Q: What is the target, and how does the starting design sit on it?

A: The target is the biotin carboxyl carrier protein of acetyl-CoA carboxylase from Acetobacteraceae. The 89-residue minibinder starts without a reliable placement on it. All structures and binding effects here come from prediction, not experiment.

Q: The target reads: MNTALIEALMARMRAEGVIELDYSCNGERIRLVRESEPTEALASVAPAPVVDEGTPSNDMPLPTQIEIRAQMAGQFYTCPGPGEAPFVTVNDEVTEGAPLYILEVMKMLNRMEAEFPCRIVAVLCENGTAVEIGTPLFRVERIDHAEG

The starting binder reads: GKLRIKARNFPEIEAELLKKENDKKATVLLRYEIGGREREVLLYFEKISKNTIKVTYEDGNYFYVPPAPSHHFPMYGLLYMIAEVFFNQ

Computed backbone of the complex, before any changes:
Amino acid sequence: MNTALIEALMARMRAEGVIELDYSCNGERIRLVRESEPTEALASVAPAPVVDEGTPSNDMPLPTQIEIRAQMAGQFYTCPGPGEAPFVTVNDEVTEGAPLYILEVMKMLNRMEAEFPCRIVAVLCENGTAVEIGTPLFRVERIDHAEG
Amino acid sequence: GKLRIKARNFPEIEAELLKKENDKKATVLLRYEIGGREREVLLYFEKISKNTIKVTYEDGNYFYVPPAPSHHFPMYGLLYMIAEVFFNQ
């Protein structure tokens, strides 16, 4: 890998938000790691300050509703294909393993499944929307939780 | 050759060069984990012009990198990066 290629890779790593690139071939290894972001970039990419105003004494129980969030950046789809019904709609009850949505990552369609039995309370993201890690997709209520 | 990529907006991706037919065509296996499940995707890369890579999936669907402007998603540039590494090694 020559110097010009390395410089081009570093520039593209910056543009795409890549922080580490590790290449190995025939026992040789090249590892490119971006240093900490400049102050300006830190302000733009730093997580919001952890405003943990809740001390350990925050004892209000969370509701049984939780958010299902995107695990990867990609395009969010509620349907298996064009013109087809959504996998789920509000008030549906689903079992573990039931399909919920598709996350398209680099044109690869990933069928995402429920990790636990739940009822769909709200769909928080529109079909066809680009999402990032942590983008809320659904609000659900666990139904394997203690019965009310 | 294997290439591992970490980025802010997605879990680690591993690309493995399975076959390089020439300076313009390569077969690449992508691996990544999502939802606790490992995924493998076979991709066929072809250099079409000086700045354009055609990426074809095993099912025959394809697209050009960088993606069409109207639906640009920054992560599509990662496929171009992978191609640069494997075509220029």
């Amino acid at each position: 890998m020559n110097t010009a290629l390395i410089e081009a890779l570093m520039a593209r790593m910056r543009a795409e938000g890549v922080i580490e690139l590790d290449y190995s071939c025939n026992g040789e290894r090249i590892r490119l790691v971006r240093e900490s972001e400049p102050t300006e970039a830190l302000a733009s990419v730093a997580p919001a300050p952890v405003v943990d105003e809740g001390t350990p004494s925050n004892d209000m129980p969370l509701p049984t509703q939780i958010e299902i969030r995107a695990q990867m950046a990609g395009q969010f789809y509620t349907c298996p294909g064009p013109g087809e019904a959504p996998f789920v709609t509000v008030n549906d009850e689903v079992t573990e393993g039931a399909p919920l949505y598709i996350l398209e990552v680099m044109k690869m369609l990933n069928r995402m499944e429920a990790e636990f039995p739940c009822r769909i309370v709200a769909v928080l993201c529109e079909n066809g929307t680009a999402v990032e890690i942590g983008t809320p997709l659904f609000r659900v209520e666990r139904i394997d939780h203690a019965e009310g | 050759g294997k290439l591992r990529i970490k980025a802010r907006n997605f879990p680690e991706i591993e690309a493995e060069l399975l076959k390089k037919e020439n300076d313009k065509k390569a077969t690449v296996l992508l691996r990544y984990e999502i939802g606790g499940r490992e995924r493998e995707v076979l991709l066929y890369f072809e250099k079409i012009s000086k700045n354009t890579i055609k990426v074809t999936y095993e099912d025959g669907n394809y697209f050009y990198v960088p993606p069409a402007p109207s639906h640009h998603f920054p992560m599509y540039g990662l496929l171009y990066m992978i191609a640069e590494v494997f075509f220029n090694q």

Is the Asn9Asp variant an upgrade or a downgrade?

A: A large predicted upgrade, and it becomes the parent sequence. The binder now settles into place, with loop residue Asp9 against target Phe87 and Pro99. Its negative charge may suit nearby target Arg111, though these contacts hardly explain so large a gain.

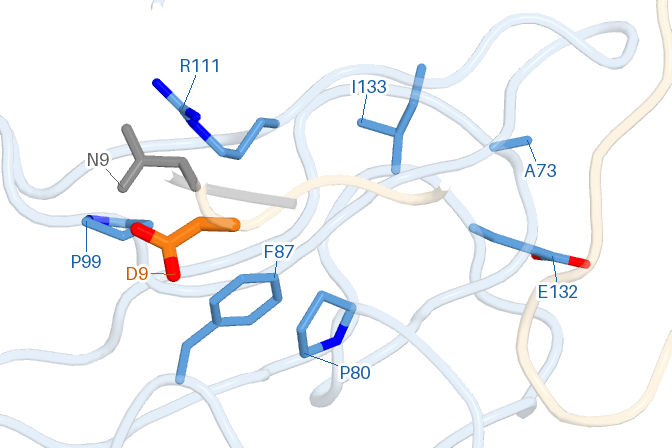
Asn9Asp near target Phe87, Pro99 and Arg111, with the old side chain gray, the new one orange and target residues blue. Throughout, dashed lines are the polar contacts of just the one model drawn; a bond that most other predictions lack is treated as absent in the text.

Q: True or false: Ala7Tyr changes binding very little.

A: False; predicted binding deteriorates. In the first strand, alanine touches target Val18, while tyrosine also reaches Glu16 and Gly17. The binder shifts and loses its Asp9 contacts, suggesting that the ring is too bulky.

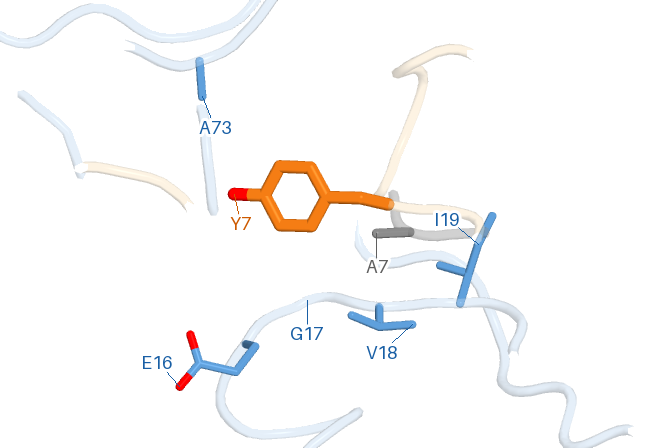
Ala7Tyr beside target Glu16, Gly17 and Val18.

Q: Were the binder to carry Phe10Leu, how would it fare?

A: Likely on par with the parent sequence. This loop position gives up target Arg111 but keeps Leu109, so a sizeable aliphatic side chain apparently suffices.

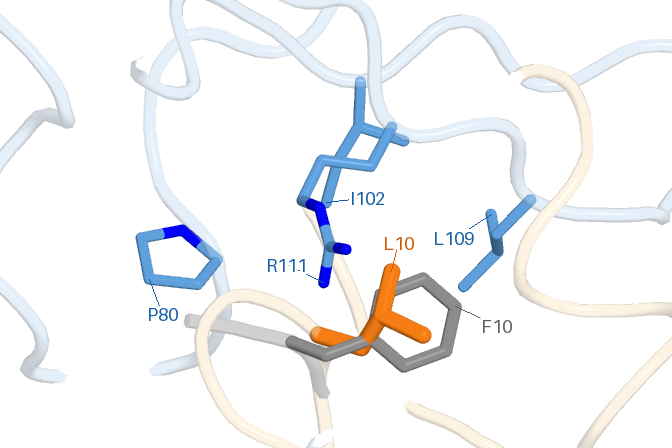
Phe10Leu beside target Leu109 and Arg111.

Q: Should I worry that Ile34His might wreck binding?

A: Yes, it is predicted to be far worse, with no dependable placement. From the third strand, isoleucine nestles against target Tyr77, Ile102 and Leu109, a hydrophobic patch that probably suits polar histidine poorly.

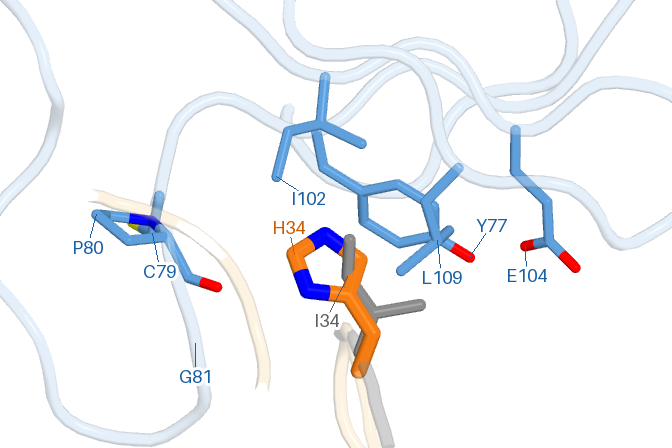
Ile34His among target Tyr77, Ile102 and Leu109.

Q: Does Phe10Val+Pro74Ala+Met81Leu make a better or worse binder?

A: A worse one, as modelled. Val10 keeps target Arg111 but loses Leu109. Loop residue Ala74 only grazes the target, where proline rested on Arg111. In the helix, Leu81 keeps target Arg12 but trades Met13 and Val18 for Leu21. The blame cannot be divided.

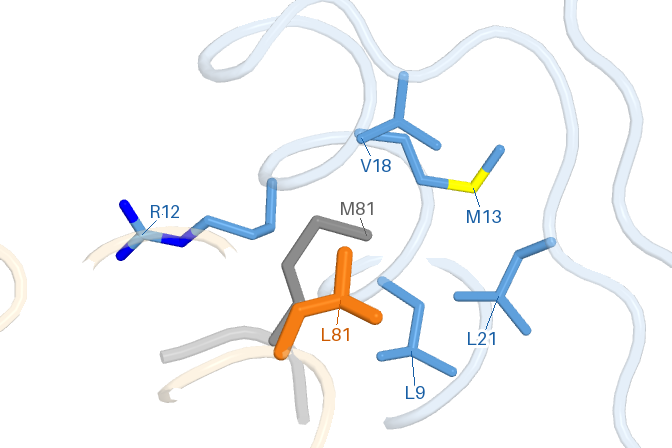
Met81Leu near target Arg12, Met13, Val18 and Leu21.

Q: Is Arg37Glu an upgrade or a downgrade?

A: Neither; a predicted sideways move. The fourth-strand arginine hydrogen-bonds to target Gln75, Tyr77 and the Gly128 backbone, whereas glutamate finds no lasting partner. Binder Arg39 picks up Tyr77, perhaps compensating.

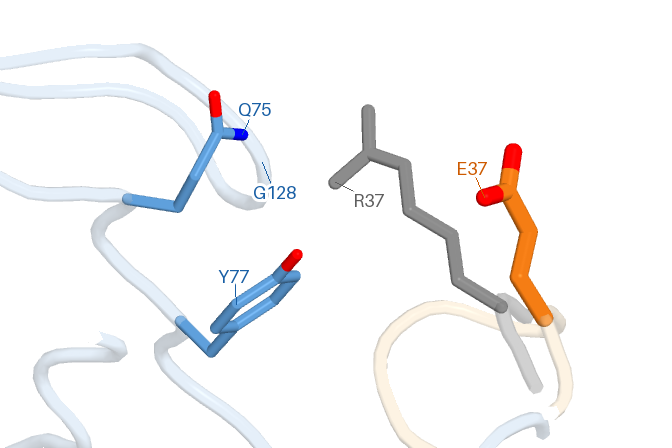
Arg37Glu near target Gln75, Tyr77 and Gly128.

Q: True or false: Phe63Tyr makes little difference.

A: False; computed binding weakens. Either ring meets target Met108 from the sixth strand, but binder Tyr32, Ile34 and Leu43 lose contacts along target Lys107 to Leu109. The added hydroxyl may disturb this hydrophobic fit.

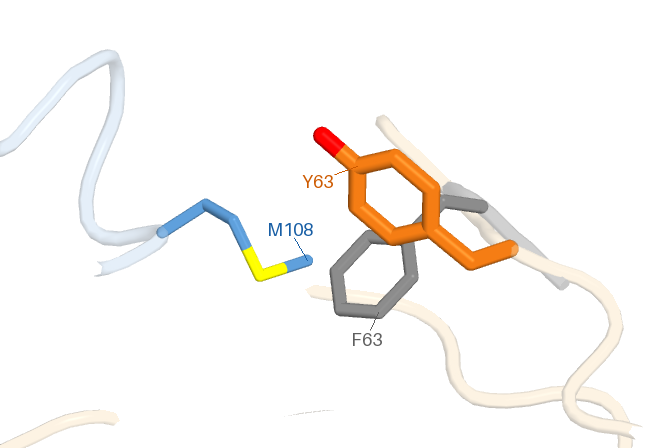
Phe63Tyr beside target Met108.

Q: How would the binder fare with Arg4Met?

A: Likely level with the parent sequence. Methionine preserves the first strand's backbone bond to target Asp22. It forfeits the salt bridge to that residue but also removes a positive charge near target Arg29, and these effects may cancel.

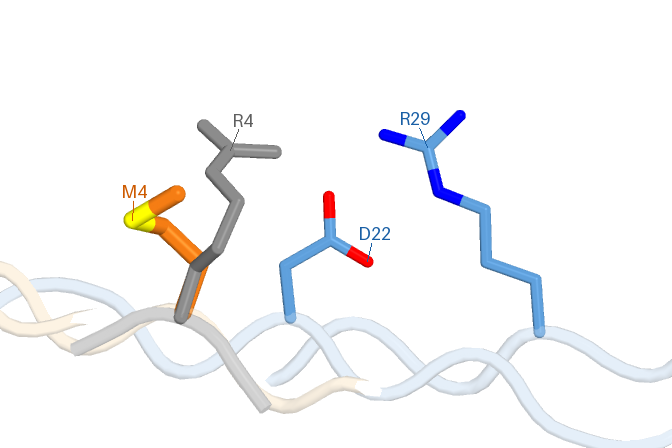
Arg4Met near target Asp22 and Arg29.

Q: I'm worried Val41Phe might wreck binding. Should I be?

A: No, it should enhance it, and it joins the parent sequence. From the fourth strand, valine reaches only target Lys107. The larger ring also covers Met108, plausibly burying more hydrophobic surface.

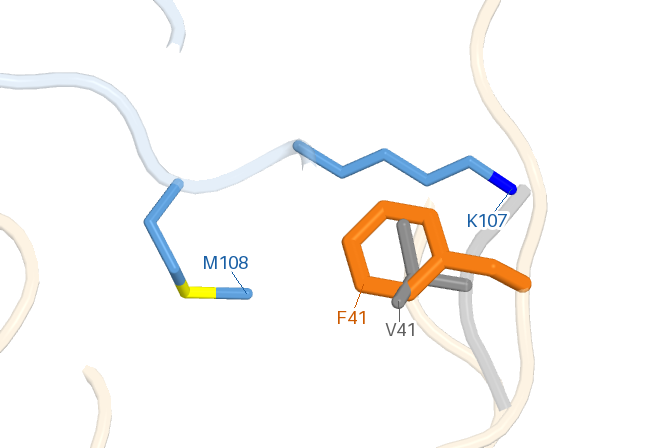
Val41Phe beside target Lys107 and Met108.

Q: Is the binder better or worse with Ala7Tyr+Arg8Lys+Leu30Ile?

A: Predicted to be worse. Tyr7 adds a hydrogen bond to the target's Glu16 backbone, while Lys8 keeps the backbone bond to target Arg111 but loses the one to Gly17. Neither side chain at position 30 holds steady contact. Ala7Tyr is a suspect from its earlier showing, but the others may contribute.

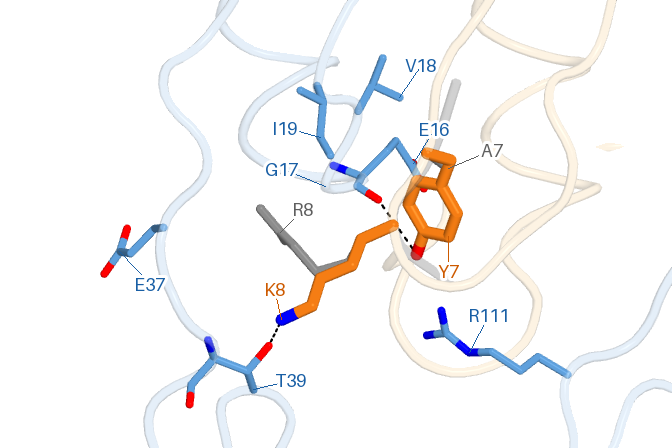
Arg8Lys and Ala7Tyr near target Glu16, Gly17 and Arg111.

Q: Is Val65Ile an upgrade or a downgrade?

A: Neither, by prediction. Both sixth-strand side chains lack lasting target contact. A salt bridge appears between binder Glu84 and target Arg12, without evident benefit.

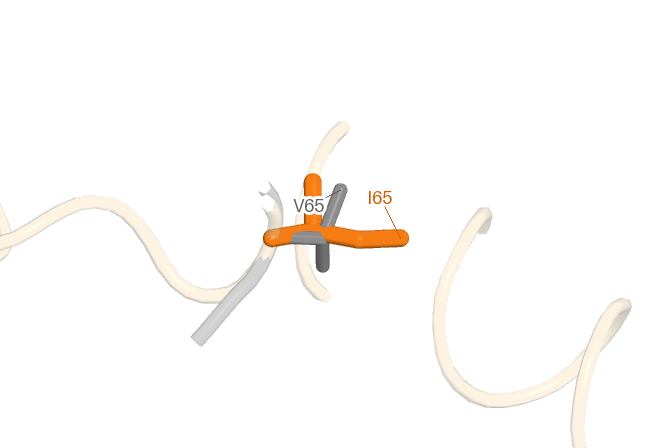
Val65Ile, with no target residue close enough to draw.

Q: True or false: Leu30Ile alone changes little.

A: False; predicted binding deteriorates sharply, and the placement becomes uncertain. This third-strand leucine has no steady target contact, so contacts offer no explanation. Different branching might upset the binder's core, although the earlier combination containing this edit stays docked.

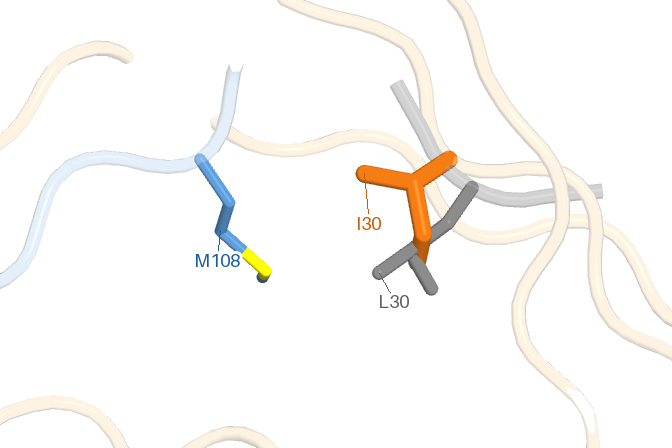
Leu30Ile near target Met108.

Q: How would Ala7Tyr+Ala68Gln+Phe86Gly fare?

A: Likely far worse than the parent sequence. Tyr7 again reaches target Glu16 and Gly17, and loop residue Gln68 loses alanine's faint touch on target Arg12. Gly86 removes the ring that met target Tyr23 and may loosen the helix. No single edit can be held responsible.

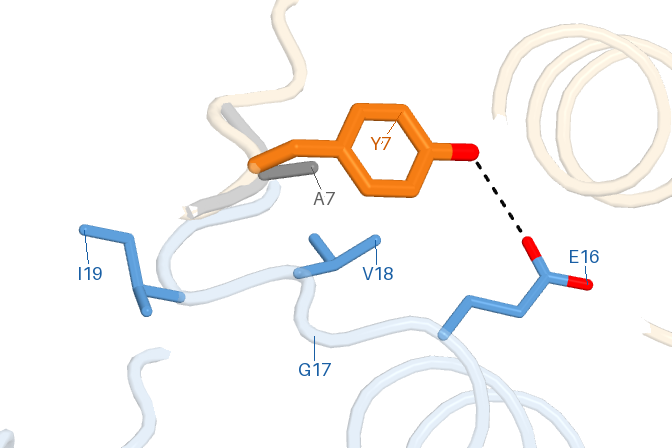
Ala7Tyr beside target Glu16 through Ile19.

Q: Should I worry about Arg8Lys+Tyr76Lys+Val85Ile?

A: No, binding is predicted to improve, and all three enter the parent sequence. Lys8 retains only the backbone bond to target Arg111. In the helix, Lys76 reaches target Met108, presumably through its hydrocarbon stem, where tyrosine had no lasting contact. Ile85, like valine, meets target Leu9 and Tyr23. Binder His72 also gains a hydrogen bond to target Asn110. The credit belongs to the group.

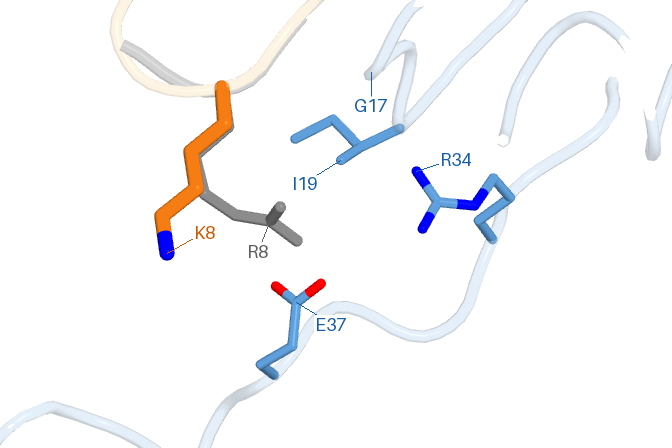
Arg8Lys near target Gly17, Ile19 and Glu37.

Q: Does Ile5Thr+Lys6His+Leu43Tyr make a better or worse binder?

A: A much worse one, as computed. In the first strand, Thr5 trades target Val18 for Leu21, and His6 keeps its backbone bonds but loses side-chain contact with target Ile19 and the salt bridge to target Glu84. Tyr43, replacing a leucine that skimmed target Met108, bonds to the Lys107 backbone. Binder Tyr32 loses that same partner and Phe41 loses Met108, hinting at crowding, though no edit is isolated.

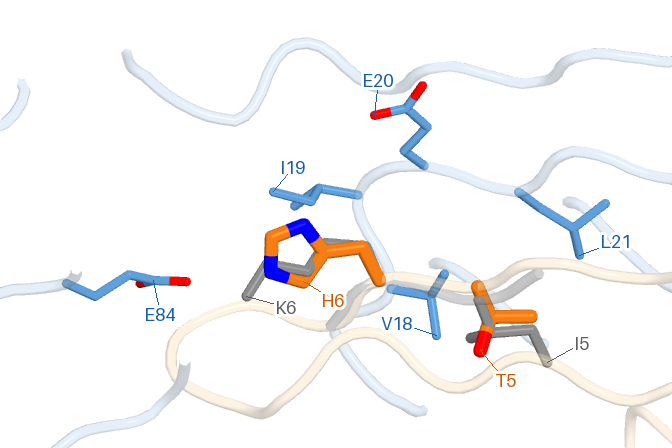
Lys6His and Ile5Thr near target Val18, Ile19, Leu21 and Glu84.

Q: Is Phe10His an upgrade or a downgrade?

A: A predicted downgrade. Histidine keeps target Leu109 and loses Arg111, while binder His72 lets go of target Asn110. Leucine also loses Arg111 yet is tolerated, so polarity is the likelier problem.

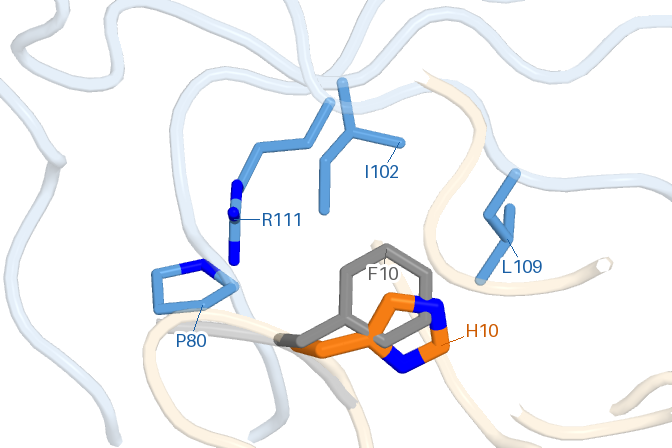
Phe10His near target Ile102, Leu109 and Arg111.

Q: True or false: Lys8Phe has little effect.

A: False; modelled binding declines. Phenylalanine keeps the loop's bond to target Arg111, restores the one to Gly17 and touches Ile19. However, binder His72 loses target Asn110 and Met112, so the local gains may come at a cost elsewhere.

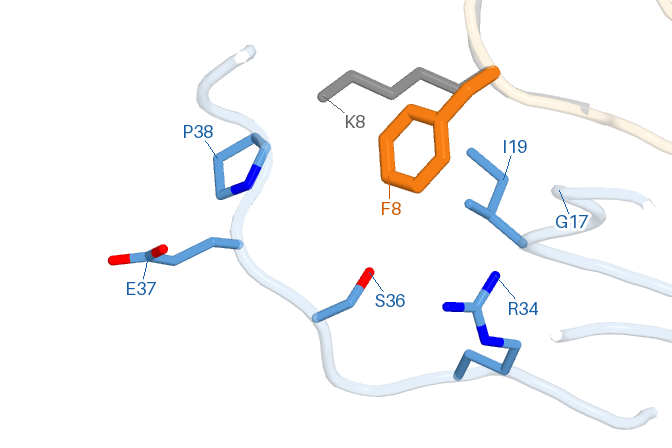
Lys8Phe near target Gly17 and Ile19.

Q: Were the binder to carry Leu3Ile, how would it fare?

A: Likely on par with the parent sequence. This first-strand position keeps target Tyr23 and loses Leu21, which binder Met81 picks up, perhaps evening things out.

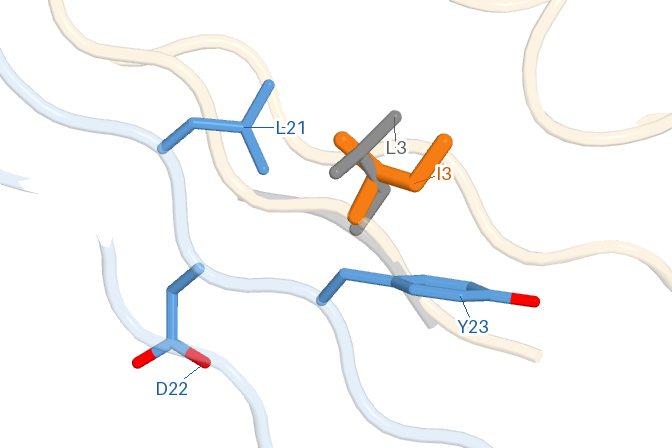
Leu3Ile beside target Leu21 and Tyr23.

Q: Might Lys6Gln wreck binding?

A: No, it seems to leave predicted binding alone. Glutamine keeps the backbone bonds to target Ile19 and Glu20 and still lies against Ile19. The lost salt bridge to target Glu84 appears dispensable.

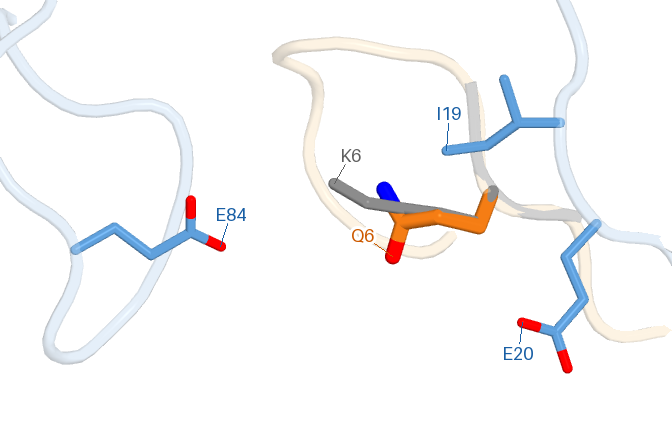
Lys6Gln near target Ile19, Glu20 and Glu84.

Q: Which design comes out best overall?

A: The one carrying Arg8Lys+Asn9Asp+Val41Phe+Tyr76Lys+Val85Ile, with a confidently modelled interface and far better predicted binding than the start. It reads: GKLRIKAKDFPEIEAELLKKENDKKATVLLRYEIGGREREFLLYFEKISKNTIKVTYEDGNYFYVPPAPSHHFPMKGLLYMIAEIFFNQ

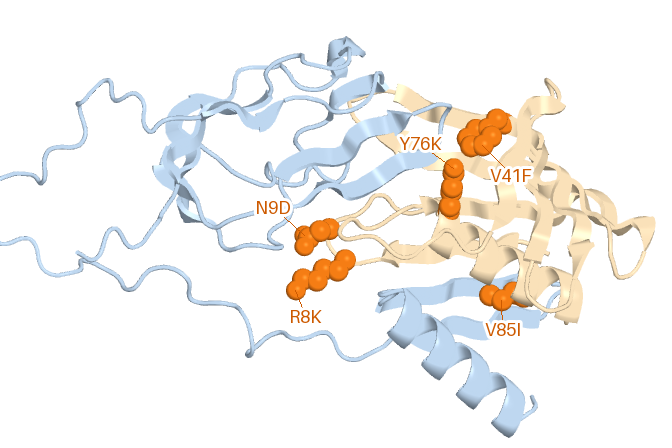
The final complex, with the target pale blue, the binder pale orange and side chains that differ from the start as orange spheres.

Q: What does this target want from a binder?

A: The predictions favor a first strand paired by backbone bonds with target Ile19 to Ser24, where the salt bridges of binder Arg4 and Lys6 are individually expendable. They favor aspartate at binder position 9, followed by a large hydrophobic residue at 10 that joins Ile34 on target Leu109.

Around target Lys107 and Met108, they favor phenylalanine at binder positions 41 and 63, alongside the hydrogen bonds of Tyr32. The binder's helix lays Met81, Ile85 and Phe86 against a hydrophobic surface formed by target Leu9, Met13 and Tyr23, and Lys8, Lys76 and Ile85 are favored as a set.

They disfavor tyrosine at binder position 7 or 63, phenylalanine at 8, histidine at 10 or 34, and isoleucine in place of Leu30. Added contacts at an edited position can still lower predicted binding, apparently when the rest of the interface gives way.